The target is a co-chaperone DjlA N-terminal domain-containing protein from a Myxococcales bacterium.

Target sequence: MELAEKKIYCEVLAQLLIVDGVFASEERAFLNAAMDRLGLTSEDRRDVFRNVNIDDSVESKLGKLGREARRELTAELERAARVDDVLAASERKLIARVREVMAL

Starting minibinder: SPSIEEKIEVLKEALKILEKKLKAKEIIYDLADSTGLKVLMKIMEKKIARVEGYMKELEDMLKNLEAMQ

The two are predicted to dock like this:
Amino acid sequence: MELAEKKIYCEVLAQLLIVDGVFASEERAFLNAAMDRLGLTSEDRRDVFRNVNIDDSVESKLGKLGREARRELTAELERAARVDDVLAASERKLIARVREVMAL
Amino acid sequence: SPSIEEKIEVLKEALKILEKKLKAKEIIYDLADSTGLKVLMKIMEKKIARVEGYMKELEDMLKNLEAMQ
Repeated sequence: MELAEKKIYCEVLAQLLIVDGVFASEERAFLNAAMDRLGLTSEDRRDVFRNVNIDDSVESKLGKLGREARRELTAELERAARVDDVLAASERKLIARVREVMAL
Repeated sequence: SPSIEEKIEVLKEALKILEKKLKAKEIIYDLADSTGLKVLMKIMEKKIARVEGYMKELEDMLKNLEAMQ
């Protein structure tokens, strides 16, 4: 993967993990580990975070990735999905807060 | 203790967040489908069903509260 493609890859990954505009600690740790594996510098990571916007089309960014990058992204998402707290922790916290407000 | 109006607003905001989370999971499911990753598809089916269950619960609460107004 070229550097520009690595940045788009991390942007897509971040946008699928963030969802509600807030990084949970579990999602942040997962994204940082992925950027470590890709060898991104601190400057490259700042570029990625600058370009992450939950309102941007994830589908359009996916279209910029080559076939191998999309396979690697999907494998990464499978690893994330196998960890119960990644992709799920913030929704459990949200539901707990709702139930607390509702006195349930 | 929160008023009926406050509870309604909390539920509406939570439903907006869950809709965004559901969309993200559906994108992951579609990506898994397009790449032939059957295990990821199965995992995401379960996570999607969980979020849909949460949304159903909150929608029912919202309907009950709105009927009290």

All structures and binding outcomes here were predicted by a model, not measured.

The first mutant was I28Y/L65Y. The binder's Ile28, in its first helix, had rested against the target's Leu16 and Leu77, and Leu65, in its second, against the target's Met102. The calculation strongly disfavored the pair, and the starting design remained the incumbent. The model could not place the mutant reliably. Tyrosine may have been too bulky or polar for either hydrophobic site, but the two effects could not be separated.

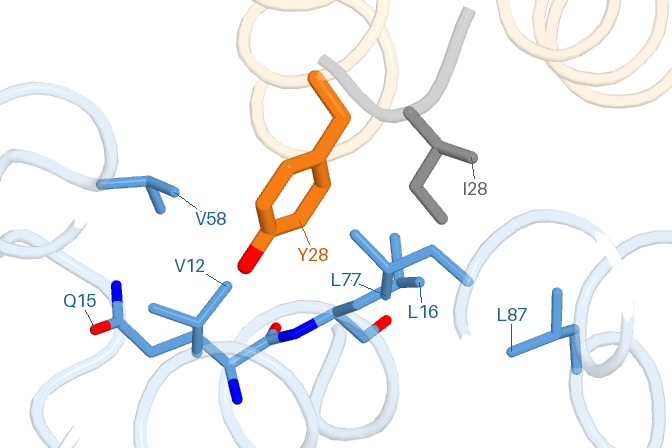
I28Y near the target's Leu16 and Leu77, with the old side chain in gray, the new one in orange and target residues in blue. Here and below, any dashes link polar atoms that lie close in one sampled model; the discussion ignores those that don't recur across predictions.

I27W replaced an isoleucine that lay against the target's Leu16, Val58 and Glu59. This mutant was heavily disfavored. Tryptophan kept Leu16 and Val58 but lost Glu59, and the binder's Leu31 came away from the target's Leu73. The large, rigid ring probably disturbed the packing around it.

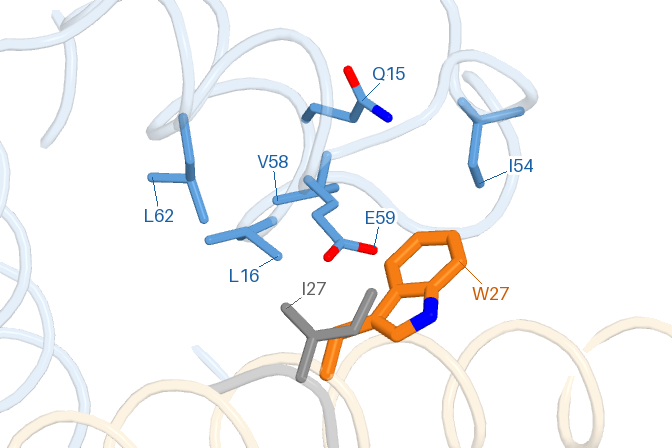
I27W beside the target's Leu16, Val58 and Glu59.

A14L enlarged a first-helix alanine that sat on the target's Leu94. The calculation disfavored it. Leucine reached the target's Val98 as well, but the binder's Leu11 and Leu58 lost their contacts with the target's Met102 and Ile95. Where helices approach closely, extra bulk can act as a wedge, and that may have happened here.

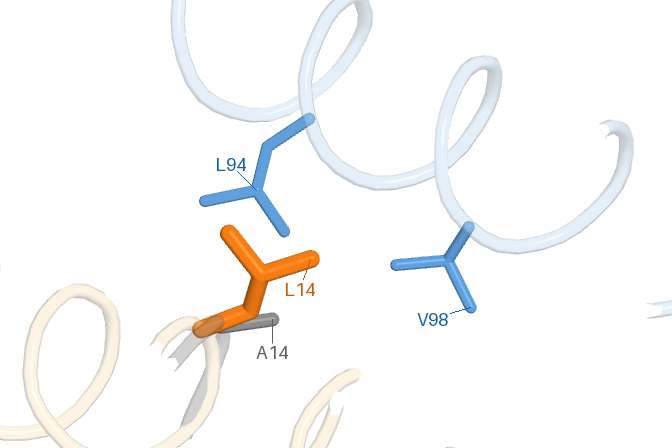
A14L with the target's Leu94 and Val98.

L31F put an aromatic ring in place of a leucine touching the target's Leu73 and Thr74. It was disfavored. Phenylalanine held on to Thr74 and traded Leu73 for Leu62 and Leu77. The new neighbors looked suitably hydrophobic, so the contacts did not explain the result.

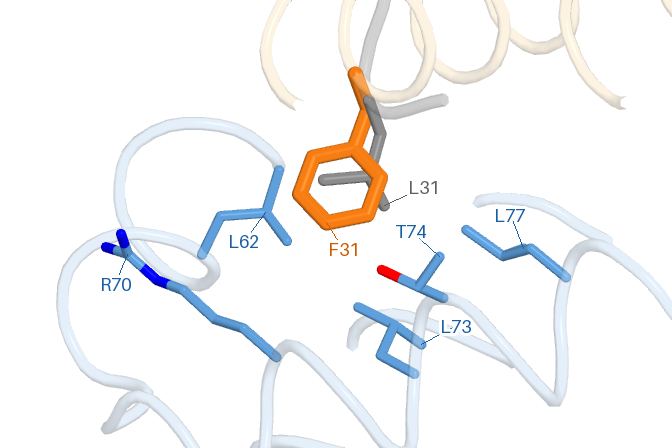
L31F among the target's Leu62, Leu73, Thr74 and Leu77.

V51T altered a second-helix valine that only grazed the target's Glu91. The calculation favored this mutant, which became the incumbent. Threonine settled against Glu91 and hydrogen-bonded to it, while the binder's Lys25 and Met44 gained contact with the target's Leu87, although a few contacts elsewhere lapsed. Threonine has nearly the shape of valine, with a hydroxyl replacing a methyl, so it likely gave the carboxylate a partner without needing more room.

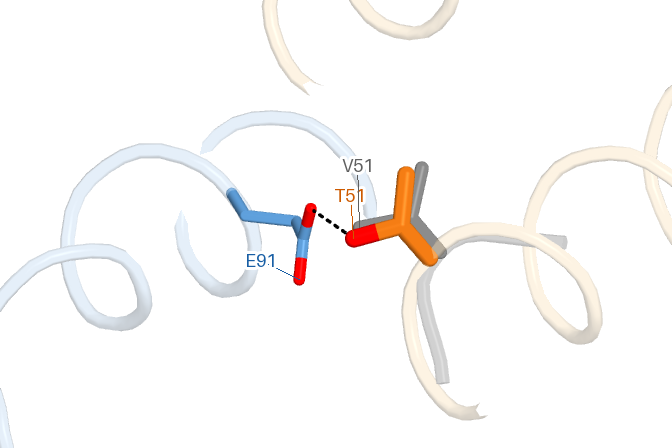
V51T next to the target's Glu91.

A24K lengthened a first-helix alanine that, in the new incumbent, rested on the target's Leu16. The replacement was disfavored. Lysine formed hydrogen bonds to the backbone of the target's Gln15 and Ile18 but no longer packed on Leu16. Those bonds may not have repaid the cost of confining a long, charged side chain.

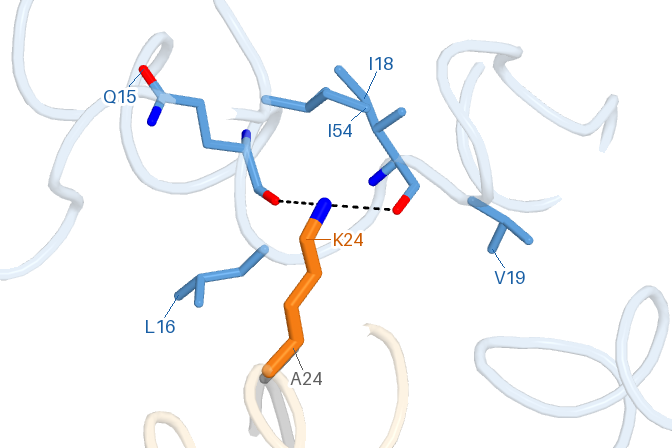
A24K with the target's Gln15, Leu16 and Ile18.

A32L came at a first-helix alanine that had only brushed the target's Thr74. The calculation disfavored the mutant. Leucine reached the target's Leu77 and Glu78, but the binder's Ile27, Leu37 and Ile43 each gave up a contact. Filling this space seemed to displace existing packing.

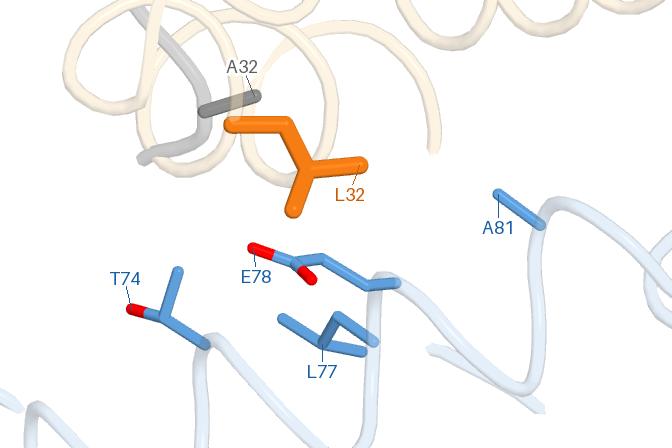
A32L near the target's Thr74, Leu77 and Glu78.

L18F/V39R changed both helices. The binder's Leu18 had lain on the target's Leu94, and Val39 had been at the fringe of the target's Glu78 and Arg82. The pair was favored and took over as the incumbent. Phe18 spanned Leu94 and Glu91, while Arg39 made a salt bridge with Glu78, despite also approaching the like-charged Arg82. Either the broader packing or the charge pairing could have helped, and neither replacement was tried alone.

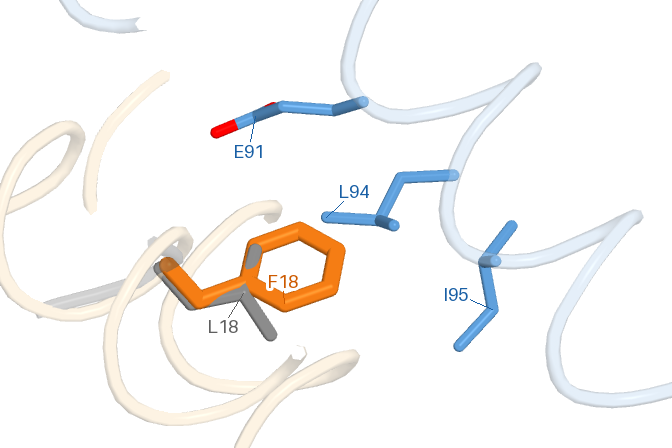
L18F against the target's Glu91 and Leu94.

E57K reversed the charge of a second-helix glutamate that formed a salt bridge with the target's Arg99. The calculation came out strongly against it. Lysine found no stable partner on the target, and several distant contacts shifted. The likely cause was the loss of an attractive pairing, compounded by placing a positive charge near an arginine.

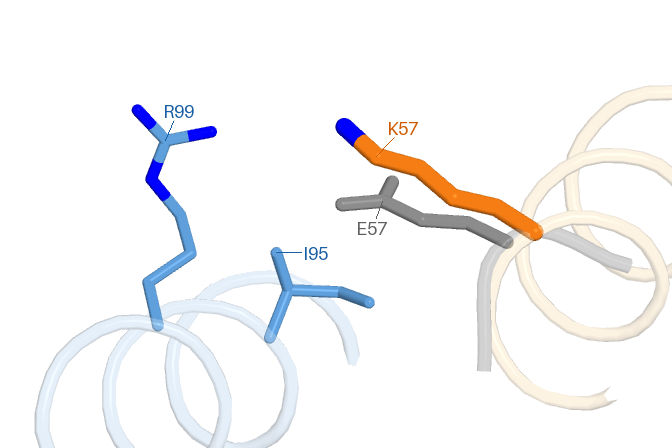
E57K near the target's Ile95 and Arg99.

K21Q/Y54L replaced two well-connected binder residues. Lys21 had touched the target's Val19, Asp20 and Glu91, with a salt bridge to Asp20 and a hydrogen bond to Ser90, while Tyr54 had covered the target's Glu91 and Ile95. This mutant was strongly disfavored. Gln21 kept only Val19 and the Ser90 bond, and Leu54 kept only Ile95. Both the missing salt bridge and the thinner packing around Glu91 may have contributed.

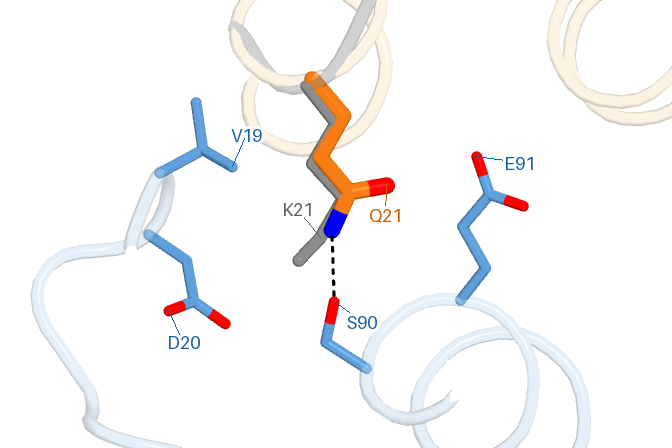
K21Q with the target's Val19, Asp20, Ser90 and Glu91.

I43R introduced a charge where a second-helix isoleucine met the target's Ala81 and Arg82. The calculation disfavored it. Arginine retained both contacts but brought its positive charge close to Arg82. Repulsion was a plausible cause, since, unlike the binder's Arg39, it gained no compensating salt bridge.

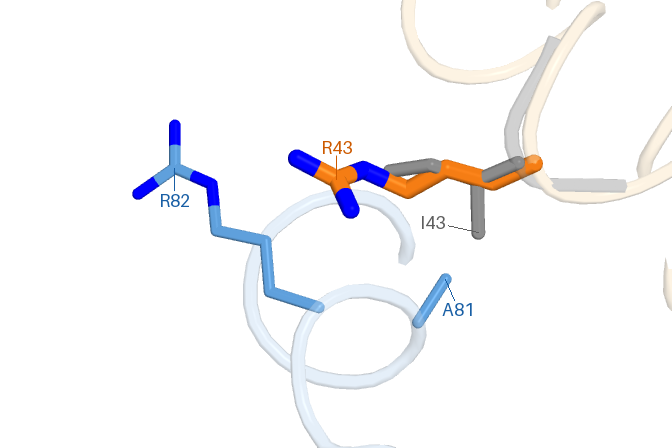
I43R beside the target's Ala81 and Arg82.

A32L/E57A revisited the binder's Ala32, at the edge of the target's Thr74, and Glu57, the partner of the target's Arg99. The combination was heavily disfavored, and no trustworthy binding arrangement emerged. Because A32L alone had carried a smaller penalty, removing the glutamate probably added to the damage, in keeping with E57K.

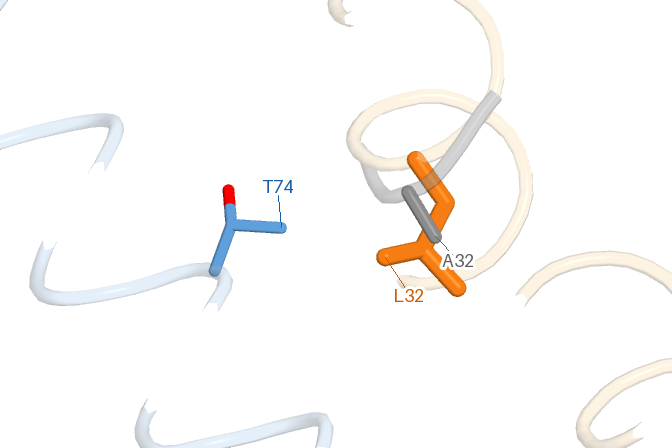
A32L near the target's Thr74.

A24F returned to the alanine on the target's Leu16, this time with an aromatic side chain. The calculation disfavored it. Phenylalanine kept Leu16 and added the target's Gln15, Val19 and Val58, so a lack of contact was not the problem. With both lysine and phenylalanine faring worse than alanine, the position appeared to prefer something small.

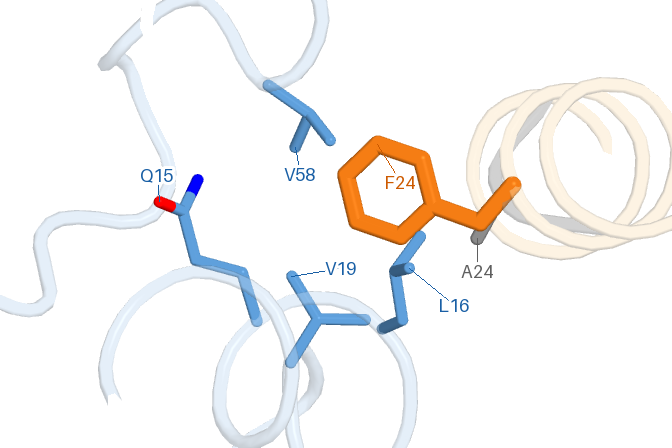
A24F among the target's Gln15, Leu16, Val19 and Val58.

K21L, on its own, replaced the lysine that bonded to the target's Asp20 and Ser90 and lay along Val19 and Glu91. It was disfavored. Leucine preserved the packing on Val19 and Glu91 but could make neither polar interaction. Both replacements tried here had lost the Asp20 salt bridge, which suggested that lysine's charged tip mattered as well as its hydrocarbon stem.

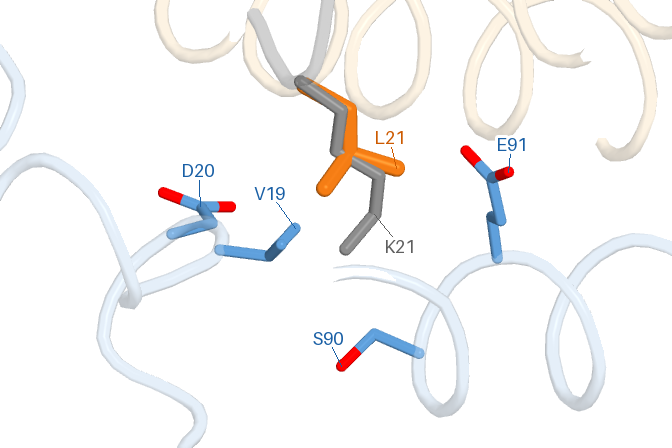
K21L near the target's Val19, Asp20, Ser90 and Glu91.

L11V/F18L trimmed two first-helix residues: Leu11, which touched the target's Met102, and Phe18, which touched the target's Glu91 and Leu94. The calculation was essentially indifferent, and the incumbent stayed. Val11 only skimmed the target's Val98 and Met102, while Leu18 kept both of the phenylalanine's contacts. Unless the two effects canceled, the ring at position 18 was dispensable, hinting that Arg39 had contributed to the earlier gain.

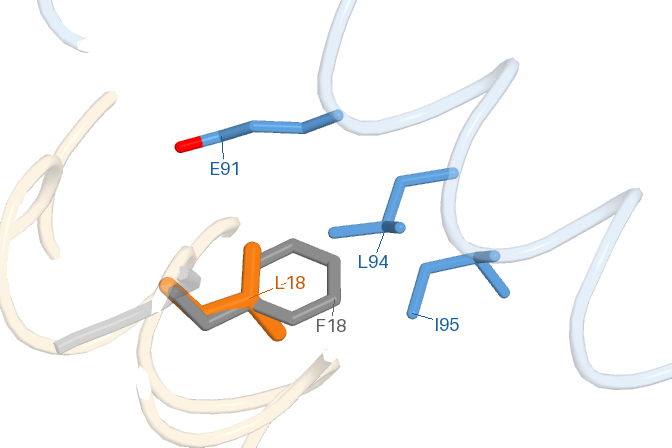
F18L with the target's Glu91, Leu94 and Ile95.

L40I swapped a second-helix leucine, seated on the target's Leu77 and Glu78, for its isomer. The mutant was strongly disfavored. Isoleucine kept Glu78 but lost Leu77, and the binder's Ile43 and Lys47 also lost contacts. Isoleucine branches closer to the backbone, so it probably could not reach into the hydrophobic site as leucine had. Equal size did not mean equal fit.

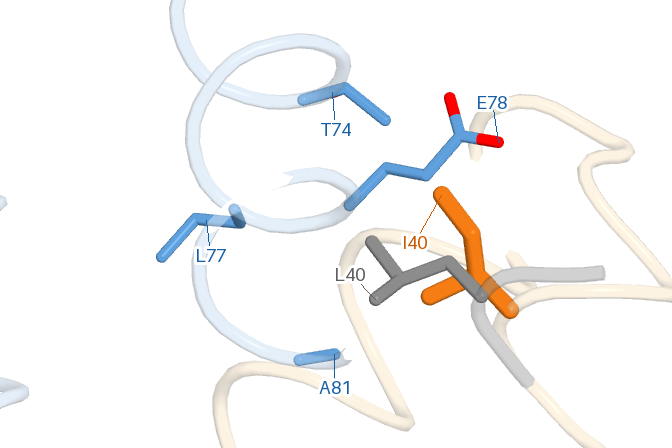
L40I beside the target's Leu77 and Glu78.

L37G removed a side chain from the loop between the binder's helices, where leucine had leaned on the target's Thr74 and Glu78. The calculation favored the replacement, making this mutant the incumbent. Glycine itself hardly touched Thr74, but the binder's Leu31 now reached the target's Arg70, and Thr35 met both Arg70 and Arg71. Glycine can adopt backbone angles that are difficult for other residues, and it may have let the turn relax and draw the end of the first helix toward the target.

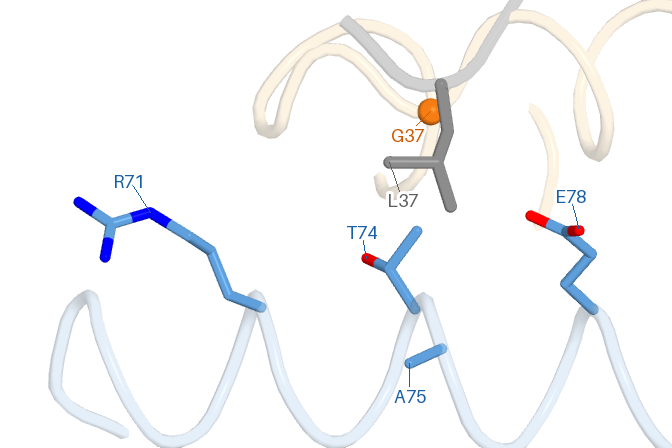
L37G near the target's Arg71, Thr74 and Glu78.

That mutant, carrying L18F/L37G/V39R/V51T, was the best design overall. The calculation strongly favored it over the start and modeled its interface with confidence.

Final minibinder: SPSIEEKIEVLKEALKIFEKKLKAKEIIYDLADSTGGKRLMKIMEKKIARTEGYMKELEDMLKNLEAMQ

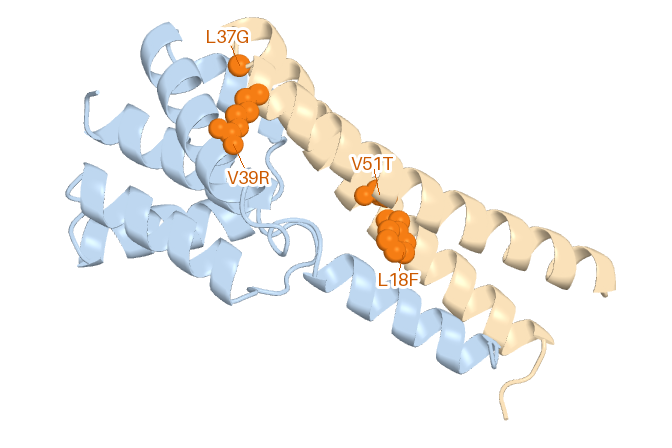
The final complex, with the target in pale blue, the binder in pale orange and the side chains that differ from the start as orange spheres.

For this target, the predictions favored closely fitted hydrophobic side chains on two patches. On the patch around the target's Leu16, Val58, Leu73 and Leu77, they preferred aliphatic binder residues: Ile27, Leu31 and especially leucine over isoleucine at position 40, with Ile28 alongside. The patch running from the target's Leu94 to Met102 was covered by the binder's Leu11, Phe18, Tyr54 and Leu58, with some apparent latitude at 11 and 18. Alanine was preferred to the larger residues tried at binder positions 14, 24 and 32, and glycine to leucine in the loop at 37.

The predictions also favored matching the target's charges, with a lysine at binder position 21 for Asp20, a glutamate at 57 for Arg99, a small hydrogen-bond donor at 51 for Glu91 and, less certainly, an arginine at 39 for Glu78. They weighed against aromatic rings at 24, 27 and 31, positive charges at 43 and 57, and added bulk that gained a contact at the expense of its neighbors.